# Substitutions in a minibinder against a PEP-CTERM sorting domain-containing protein

The target is a PEP-CTERM sorting domain-containing protein from the Telluria group.

Target sequence: MKNLKKTALASGLTLALLGGITPASQATVLTINFSLNGAFSGGVPSAPADPTAVFATAVFDDGGGTGSVTLTMSVLSNLLVGAYVNDWYFNLDPSITNQVNAPTFTHDASTTAASSITVFKNPNGFPNCCKADGTGGDYDINFEFPTANPGQLARNATSKYTLTGAGLTANSFNYLSVPQNADGGSYISAIHVQGYNDSVWIAGNGSTGGGGGGGGGGGSGGEVPEPGSLLLVGLGLLSLGLGRKLRLGSKTE

Starting binder sequence: SELDEVMKKAGLKSPIYRANLAHILANAYAEGKDVDEVLKANLRGHPAYPKIREFLRERGIVD

Computed backbone of the complex, before any changes:
């Protein structure tokens, strides 16, 4: 029994990936959403008023290849006027070591520039560049943005970079921070928001999908998947097995 | 979910931590990667590893 149909039989596959599964030439897109309910240290700003509303995103897109990944960091219009992102932390696949092919960064000059970019890894024993306040863990990459006007990464601003390094894909950044102790948190990305009478560190929530996908804005409603729109979003926020395998619909069916 | 409860009982106290880890493991599984290696890489020696690995092994996700 060795015909192609067996492959098709693996079946739910096709459907499974509303989240976009596909052979080699499709981009992998990692989307990381930030909402105020992700806060882990500090005091949140007064907007957005809905703590589940996404107000910032980071999107890694590898274009279906390796070695080059675009990163788009965006702050949406619903963040409090005057607030801005000062630091944006990410992680890197731990197999990228000091013998290192640390990424290089090329700014898209039409977008907001970081004032500095720090990349990992202390070859002598500390694996990270950066610690988030409180229990947010140790990270590998910091994009630091201006705290003075002009040039802040504030509402409606975007910062875009091309990251270059051997073997890089969007999933090279799909890794957790190192927790600072057993009770500490560990997150795929964190941002520091300032510009009001407090400041806050916020963890992001990640999802992956096939190329061409826009994230689902808003975050309302469950991530999805039902018959009919089964294909919707195979990105279970949920537990293994079902959601990923197939997602019966991300939210199950 | 059952995985979330196992992660919580294993000592991962932040719900966002658990959600991020679950997402990473599910993505690895869907891509045919070695889920145990991805789990180790993301827990980096955290004491929660044995309980989470055993849960996954019972379900045939890891060996």
């Amino acid at each position: 029994m060795k015909n192609l149909k067996k492959t098709a039989l693996a079946s739910g596959l096709t459907l499974a990936l509303l989240g976009g599964i596909t052979p080699a030439s499709q981009a992998t897109v990692l989307t990381i959403n930030f909402s105020l309910n992700g806060a882990f240290s500090g005091g949140v700003p007064s907007a957005p008023a809905d703590p589940t509303a996404v107000f910032a995103t980071a999107v890694f897109d590898d274009g279906g290849g390796t070695g080059s990944v675009t990163l788009t960091m965006s702050v949406l219009s619903n963040l409090l006027v005057g607030a801005y992102v000062n630091d944006w932390y990410f992680n890197l696949d731990p197999s990228i070591t000091n013998q290192v092919n640390a990424p290089t960064f090329t700014h898209d000059a039409s977008t907001t520039a970081a004032s500095s970019i720090t990349v990992f890894k202390n070859p002598n024993g500390f694996p990270n560049c950066c610690k988030a306040d409180g229990t947010g863990g140790d990270y590998d990459i910091n994009f630091e943005f201006p705290t003075a006007n002009p040039g802040q990464l504030a509402r409606n601003a975007t910062s875009k970079y091309t990251l270059t390094g051997a073997g890089l894909t969007a999933n090279s950044f799909n890794y957790l921070s190192v927790p600072q102790n057993a009770d500490g948190g560990s997150y795929i990305s964190a941002i520091h928001v300032q510009g009001y009478n407090d400041s806050v560190w916020i963890a992001g929530n990640g999802s992956t999908g096939g190329g061409g996908g826009g994230g689902g804005g808003g975050g309302s409603g469950g991530e999805v998947p039902e018959p009919g729109s089964l294909l919707l979003v195979g990105l279970g926020l949920l537990s293994l097995g079902l959601g990923r395998k197939l997602r019966l619909g991300s939210k199950t069916e | 979910s059952e995985l979330d409860e196992v992660m919580k009982k294993a000592g991962l106290k932040s719900p966002i931590y658990r959600a991020n880890l679950a997402h990473i493991l599910a993505n690895a599984y869907a891509e045919g990667k070695d889920v145990d290696e991805v789990l180790k890489a993301n827990l980096r020696g955290h004491p929660a590893y044995p309980k989470i690995r055993e849960f996954l092994r019972e379900r045939g996700i890891v060996d």

Every structure and every effect on binding described here is a computational prediction, not a measurement.

1. Against the target, the Ile24Tyr/Asn42Trp candidate is predicted to perform worse than the starting binder, which remains the working design. Ile24, on the binder's second helix, rests against target Asn174, Tyr175 and Leu176. Asn42, on the third helix, also meets target Tyr175 and Leu176 and forms a hydrogen bond to the Leu176 backbone. The candidate cannot be placed reliably on the target, so its contacts are unknown. The large aromatic rings plausibly crowd this shared patch, but neither substitution can be blamed alone.

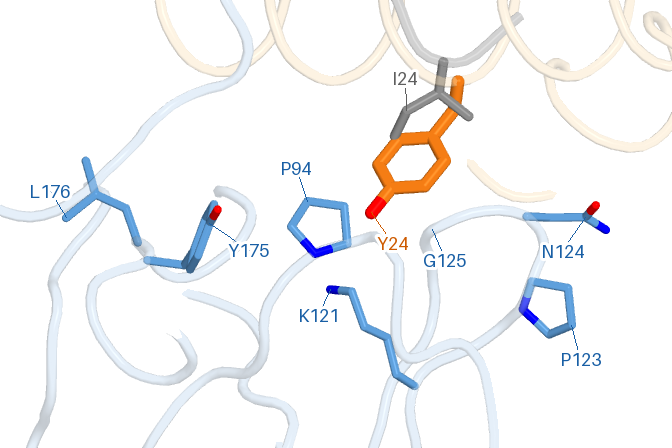
Ile24Tyr is shown with the old side chain in gray, the new one in orange, and target residues including Pro94, Tyr175 and Leu176 in blue. Here and below, any dashes link polar atoms that lie close in one sampled model; only those that persist from model to model count as bonds in the text.

2. If His23Asn is introduced into the binder, binding is predicted to improve. His23, on the second helix, lies along target Gly206, Ser207 and Thr208 and hydrogen-bonds to Asn174 and the Gly206 backbone. The smaller asparagine only grazes these residues, and as the binder shifts, its Arg44 loses a hydrogen bond to the target's Leu176 backbone. These thinner contacts do not explain the gain, although they suggest that the histidine's hydrogen bonds are dispensable. His23Asn enters the working design.

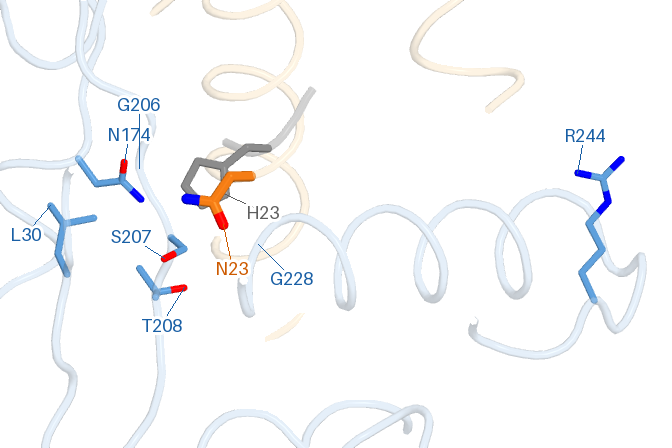
His23Asn is shown beside target Leu30, Asn174, Gly206, Ser207 and Thr208.

3. The Asn23Arg candidate, built from the working design, is predicted to be much the weaker binder. Where Asn23 sits lightly against target Asn174 and the stretch from Gly206 to Thr208, arginine yields no dependable model of the complex. Its long, positively charged side chain may be hard to accommodate among these uncharged residues, which offer it no salt bridge. The working design keeps Asn23.

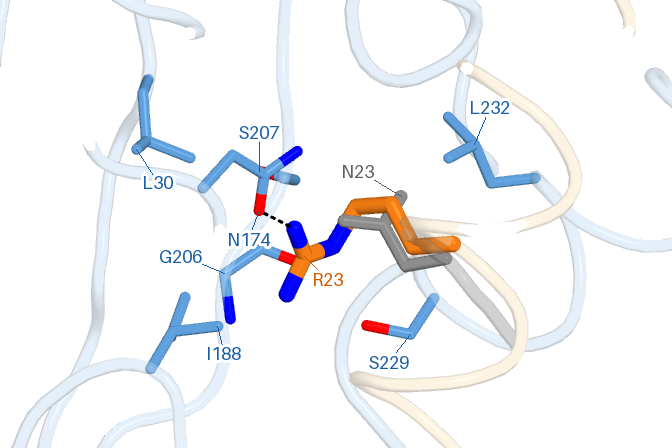
Asn23Arg is shown with target Leu30, Asn174, Ile188, Gly206 and Ser207.

4. The Asn20Glu/Arg44Ser candidate is computed to perform far worse than the working design and is set aside. Binder Asn20, on the second helix, touches target Ile188 and hydrogen-bonds to the backbone of Gly204 and Gly206, whereas binder Arg44, in a loop, only brushes target Val178. No trustworthy bound arrangement emerges for the candidate. Asn20Glu is the likelier cause, though it is not tested alone: glutamate is longer, carries a charge and cannot donate hydrogen bonds to backbone carbonyls as an amide can.

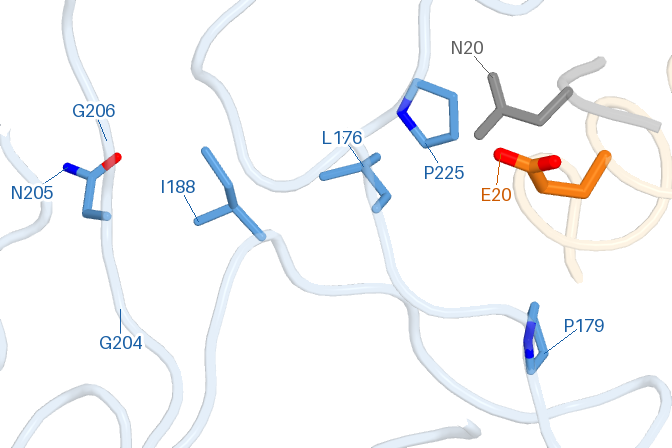
Asn20Glu is shown among target Leu176, Ile188, Gly204, Asn205 and Gly206.

5. If Ile24Val is introduced, binding is expected to weaken greatly. Valine keeps the branched, hydrophobic character of isoleucine and is only one carbon smaller, yet the binder no longer finds a well-defined position on the target. The inference is that Ile24 needs its full reach to fit against target Asn174, Tyr175 and Leu176. Since the larger tyrosine also belongs to a poorer candidate, the acceptable range of size may be narrow. Ile24 stays.

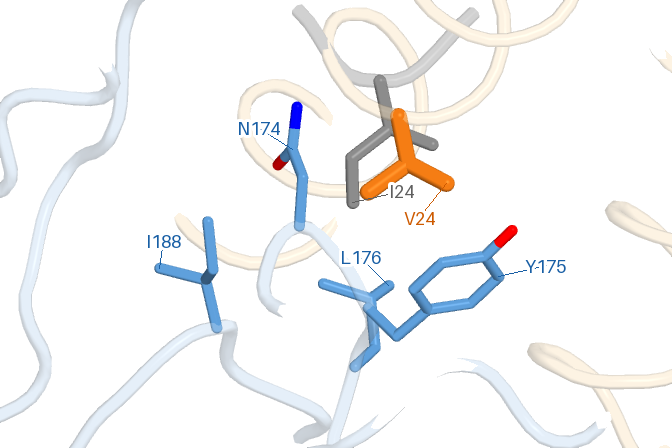
Ile24Val is shown against target Asn174, Tyr175, Leu176 and Ile188.

6. Made from the working design, the Tyr29Asp/Gly32Pro candidate is by far the weaker binder in the prediction. Binder Tyr29, on the second helix, skims target Leu235; in the shifted complex, the aspartate skims target Arg244. Binder position 32 has no lasting contact as either glycine or proline, so the contacts do not account for so large a loss. One possibility is strain in the binder itself, because a glycine just past a helix often adopts backbone angles that proline cannot, and aspartate is a poor helix former. Neither substitution is kept.

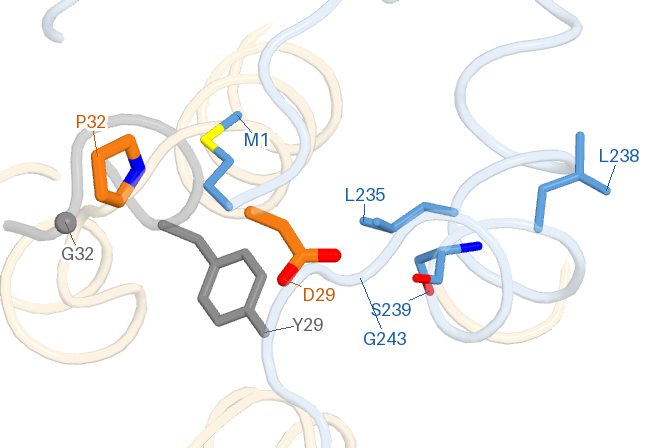
Tyr29Asp and Gly32Pro are shown with target Leu235, Leu238, Ser239 and Gly243.

7. Against the target, the Ser1Asp/Tyr17Gln candidate is predicted to perform on par with the working design. The binder's first residue has no steady partner in either form. On the second helix, Tyr17 lies against target Leu176, Gly185 and Ser186, while glutamine meets Ser186 and Tyr187. The binder also moves so that its Ala41 reaches target Tyr175. The new contacts may offset the lost ones, which suggests that the aromatic ring at position 17 is not essential. The working design is unchanged.

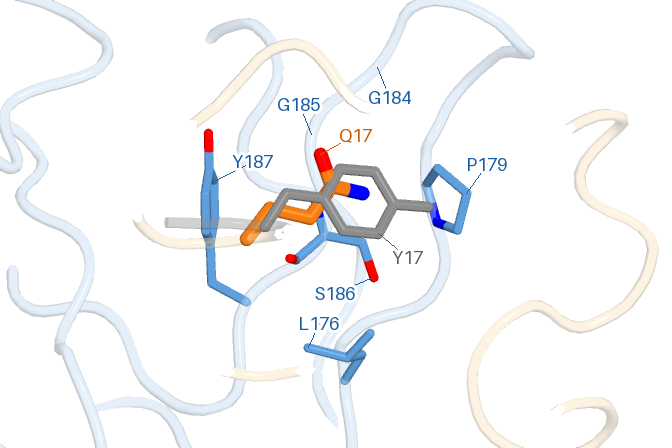
Tyr17Gln is shown near target Leu176, Gly185, Ser186 and Tyr187.

8. If Tyr17His and Asn23Phe are introduced together, modelled binding improves. His17 keeps the tyrosine's contact with target Ser186 and adds a hydrogen bond to its backbone, while giving up Leu176 and Gly185. Phe23 settles against target Asn174, Gly206, Ser207 and Thr208, which asparagine hardly reached, and extends to target Leu30. A flat, nonpolar ring plausibly suits a surface made of a leucine and the exposed backbone around a glycine. As the complex adjusts, binder Asn20 trades its hydrogen bond to target Gly206 for bonds to Asn205 and the Ile188 backbone, binder Ile24 gains contact with Ile188, and binder Asn27 lets go of target Thr208. The credit cannot be divided, and both substitutions are carried forward.

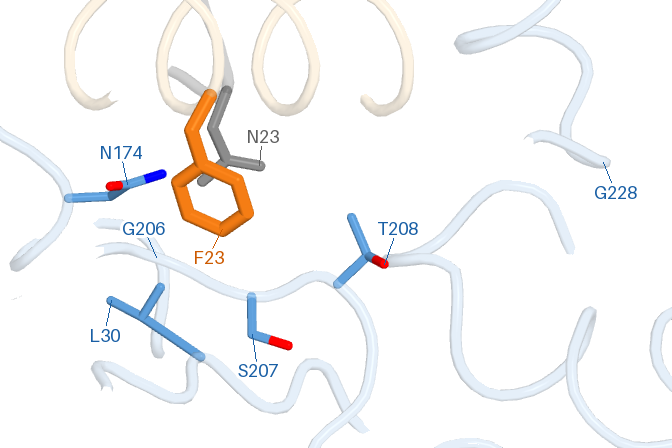
Asn23Phe is shown with target Leu30, Asn174, Gly206, Ser207 and Thr208.

9. The Phe23Tyr/Asn42Lys candidate, built from this working design, is predicted to be a far weaker binder. Its placement is too uncertain for new contacts to be read. Tyrosine adds a hydroxyl to the ring that lies by target Leu30 and Gly206, where there may be neither room nor a partner for it. Lysine removes the short amide that bonds to the target's Leu176 backbone and brings a charge to that position. Either substitution could be responsible, and both are dropped.

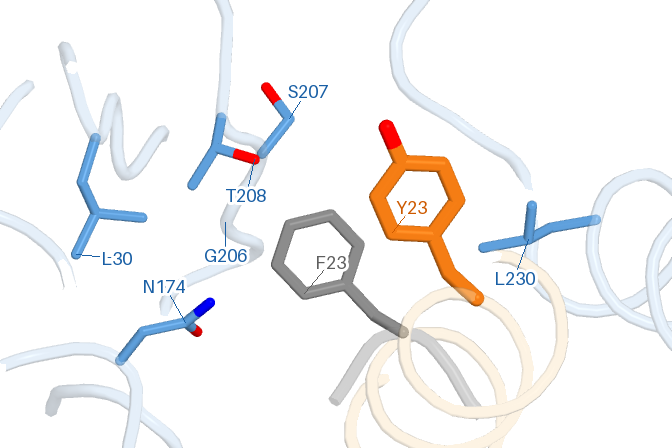
Phe23Tyr is shown beside target Leu30, Asn174 and Gly206 through Thr208.

10. The Asp4Glu candidate is expected to perform about as well as the working design. Position 4 lies on the binder's first helix and makes no persistent target contact with either side chain. Although the binder shifts, lengthening an acidic residue that has no partner appears to matter little. Asp4 is retained.

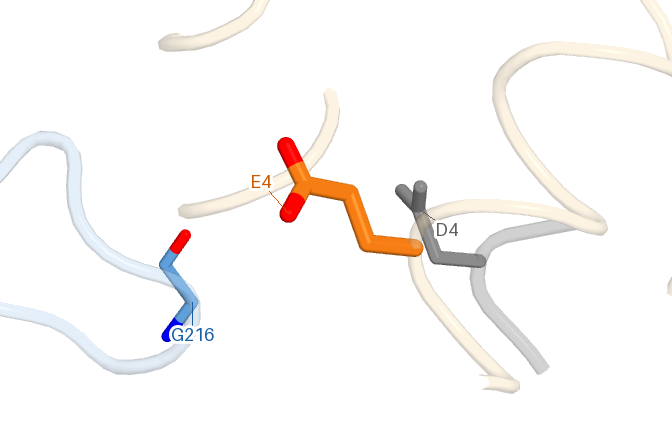
Asp4Glu is shown with target Gly216.

11. With Leu3Met and Ala30Phe in the binder, predicted binding stays about the same. Position 3, on the first helix, has no stable contact before or after. On the second helix, Ala30 likewise has none, and phenylalanine only brushes target Gly19 and Gly236 in a repositioned complex. Added hydrophobic bulk seems to bring little without a surface to fit against. Neither substitution is adopted.

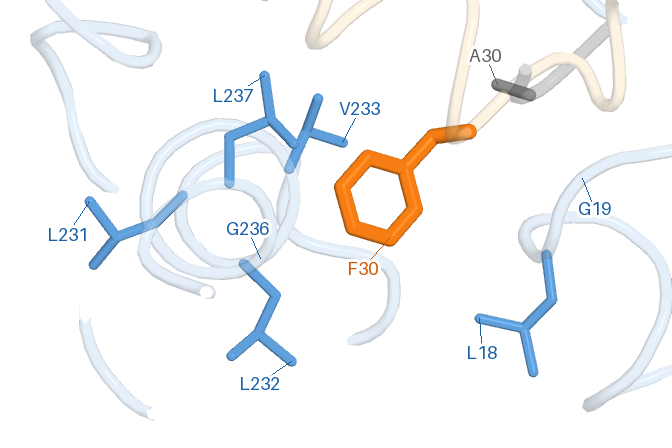
Ala30Phe is shown near target Leu18, Gly19, Gly236 and Leu237.

12. Derived from the working design, the Lys13Glu/Ser14Thr candidate is computed to be the weaker binder. Both positions lie in the loop before the binder's second helix. Lys13 forms a salt bridge with target Asp183, whereas glutamate, which shares the aspartate's charge, holds no contact. Ser14 hydrogen-bonds to target Tyr187; threonine still touches that residue in the shifted complex but lacks the bond. Either lost polar interaction could explain the decline, and the original loop is kept.

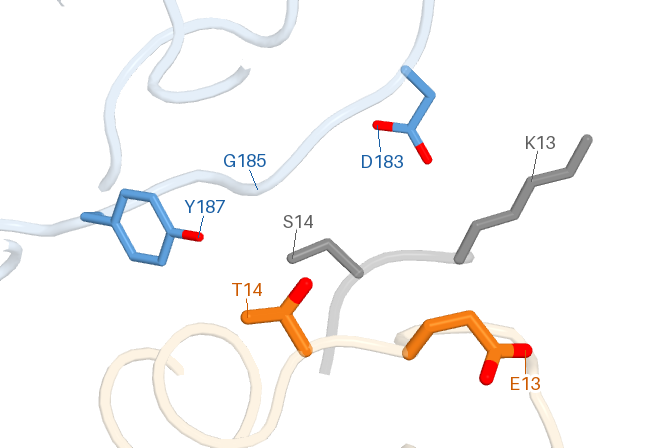
Lys13Glu and Ser14Thr are shown with target Asp183, Gly185 and Tyr187.

13. Against the target, the Ser1Asp/Tyr29Arg candidate is predicted to match the working design roughly. Binder position 1 again has no steady contact. Binder Tyr29 now lies against target Leu231 and Leu235, and after a shift arginine makes only glancing contact with target Ser239, Arg244 and Arg247. Losing the leucine contacts has no clear cost, so they probably contribute little. The working design stays as it is.

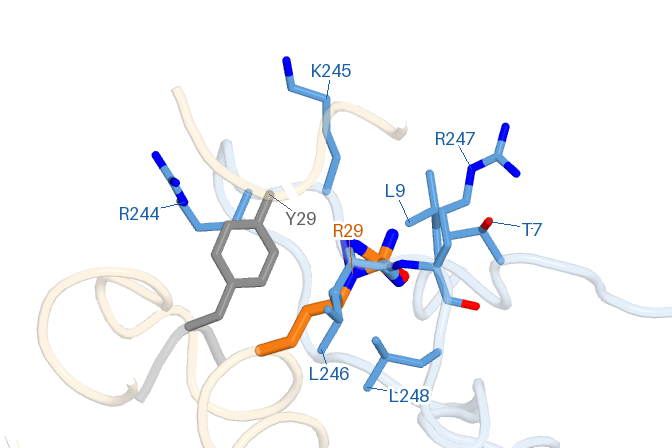
Tyr29Arg is shown with target Thr7, Leu9 and Arg244 through Leu248.

14. If Asn20Arg and Asn27Met are introduced, binding is predicted to weaken sharply. Binder Asn20 nestles against target Leu176 and Ile188, with hydrogen bonds to Asn205 and the backbone of Ile188 and Gly204. Asn27, farther along the same helix, is only loosely in touch with target Asn171 and Asn174. The candidate gives no reliable complex. Arginine is probably too long for the asparagine's niche, a reading consistent with the glutamate in candidate 4, although each comes with a second substitution. Both asparagines remain.

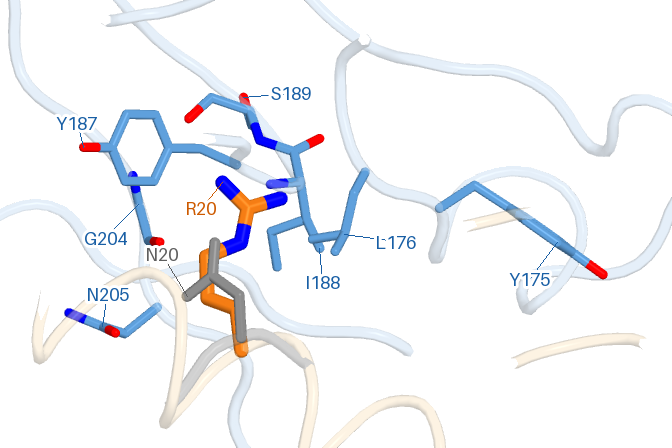
The Asn20Arg variant is laid onto the earlier design's pose, beside target Leu176, Ile188, Gly204 and Asn205.

15. The Glu2Lys/Phe23His candidate, built from the working design, is modelled as the weaker binder. On the first helix, Glu2 has only a faint contact with target Leu238, and lysine has no steady one. His23 stays against target Ser207 and Thr208 and bonds to the Thr208 backbone, but lacks the phenylalanine's contacts with target Leu30, Asn174 and Gly206. The binder moves, bringing its Leu3 to target Leu231 and its Ala19 to target Pro227. Meanwhile binder Asn20 exchanges its bonds to target Ile188 and Asn205 for the earlier Gly206 bond, and binder Ile24 parts from Ile188. This reverses several changes seen in candidate 8 and suggests that Phe23 helps seat its neighbours, though an effect of Glu2Lys is not excluded. Neither substitution is kept.

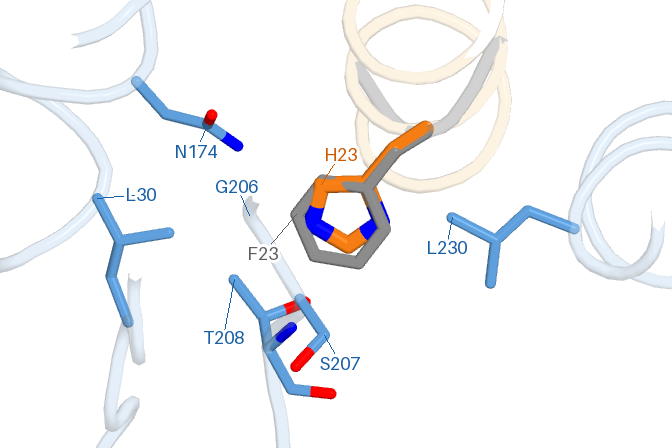
Phe23His is shown with the old binder laid onto the new pose, near target Leu30, Asn174 and Gly206 through Thr208.

16. The His17Thr/Glu31Gln candidate is predicted to perform better than the working design. Thr17 preserves the hydrogen bond to the target's Ser186 backbone without the histidine's packing. Near the other end of the second helix, Glu31 touches and hydrogen-bonds to target Asn171; in the adjusted complex, glutamine bonds to both Asn171 and target Thr28. An amide can donate as well as accept hydrogen bonds, so it may suit these neutral polar partners better than a carboxylate. Neither substitution is tested alone, and both join the working design.

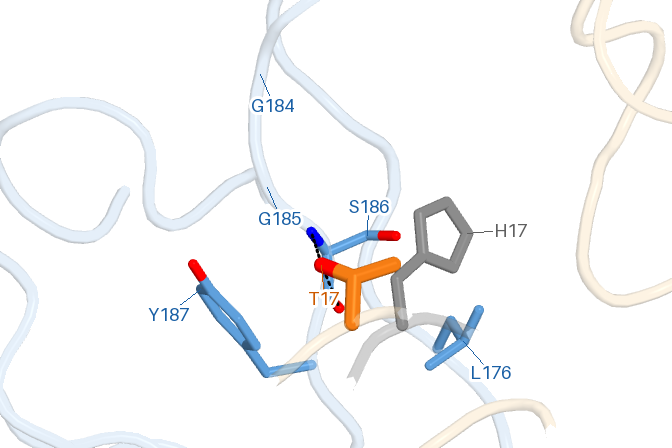
His17Thr is shown near target Leu176, Gly185, Ser186 and Tyr187.

17. If Val6Ala is introduced, binding is expected to stay about the same. Neither side chain at this first-helix position keeps contact with the target. The binder's placement changes, but trimming the residue seems to leave the binding face effective. The working design retains Val6.

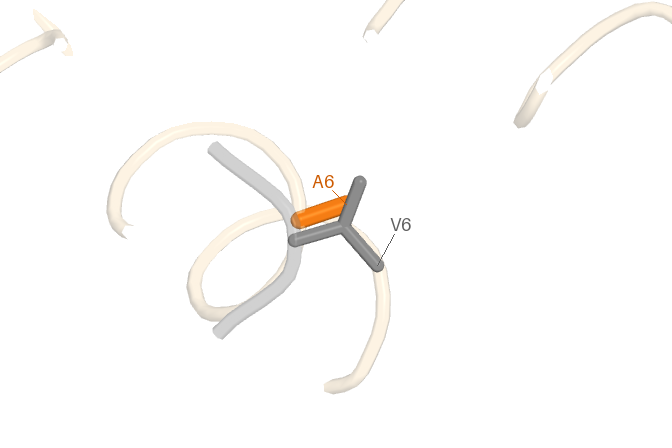
Val6Ala is shown, with no target residue close enough to be drawn.

18. Built from the working design, the Tyr29Asn/Gly60Met candidate is predicted to be neither stronger nor weaker. Binder Tyr29 here touches target Gly241 and bonds to its backbone, whereas asparagine meets target Leu235 after a shift. In a loop near the binder's end, Gly60 has no regular partner and methionine just reaches target Arg247. The changing partners of position 29 from model to model suggest a loosely defined edge of the interface. Neither substitution is carried forward.

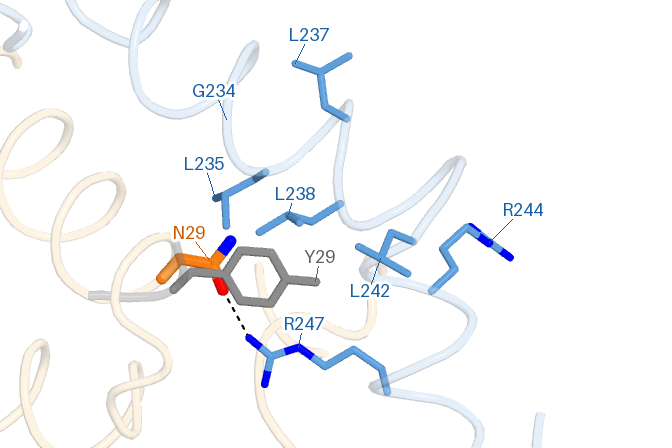
Tyr29Asn is shown with target Leu235, Leu237, Leu238 and Leu242.

The best design overall is candidate 16, which differs from the start by Tyr17Thr, His23Phe and Glu31Gln. It is predicted to bind far better than the starting binder, and its interface is modelled with confidence.

Final binder sequence: SELDEVMKKAGLKSPITRANLAFILANAYAQGKDVDEVLKANLRGHPAYPKIREFLRERGIVD

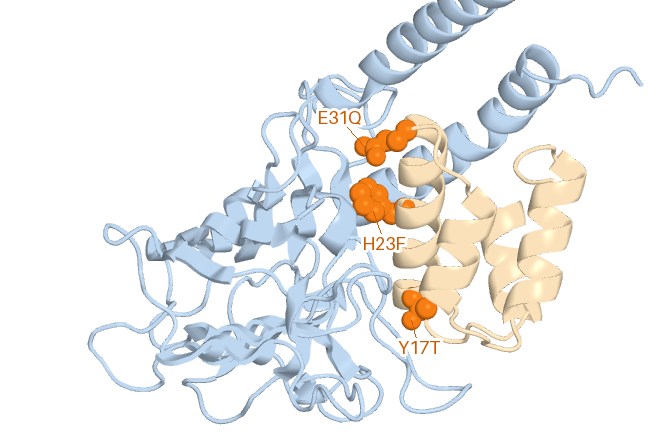
The whole final complex is shown with the target in pale blue, the binder in pale orange and the side chains that differ from the start as orange spheres.

Against this target, the predictions favor an interface centered on positions 20, 23 and 24 of the binder's second helix. Asn20 supplies a short, neutral amide for target Asn205 and the backbone of Ile188 and Gly204. Phe23 lays a nonpolar ring across target Leu30, Asn174 and Gly206 through Thr208. Ile24 fits against target Asn174 through Leu176 and Ile188, and even valine is a poor replacement for it.

Around this center, the favored side chains are mostly polar. Binder Thr17 bonds to the target's Ser186 backbone, binder Gln31 to target Thr28 and Asn171, and binder Asn42 to the target's Leu176 backbone. In the binder's loop, a positive Lys13 lies beside target Asp183 and the Ser14 hydroxyl bonds to target Tyr187. Most of these preferences, including those for Asn20 and Phe23, are inferred from paired substitutions.

The predictions most directly disfavor arginine at binder position 23 and valine at 24. With less certainty, they also disfavor charged residues at 20, histidine or tyrosine in place of Phe23, a large ring at 24, long or bulky residues at 42, glutamate at 13 with threonine at 14, and aspartate at 29 with proline at 32. The substitutions tried at binder positions 1, 3, 4, 6, 30 and 60 bring no predicted gain.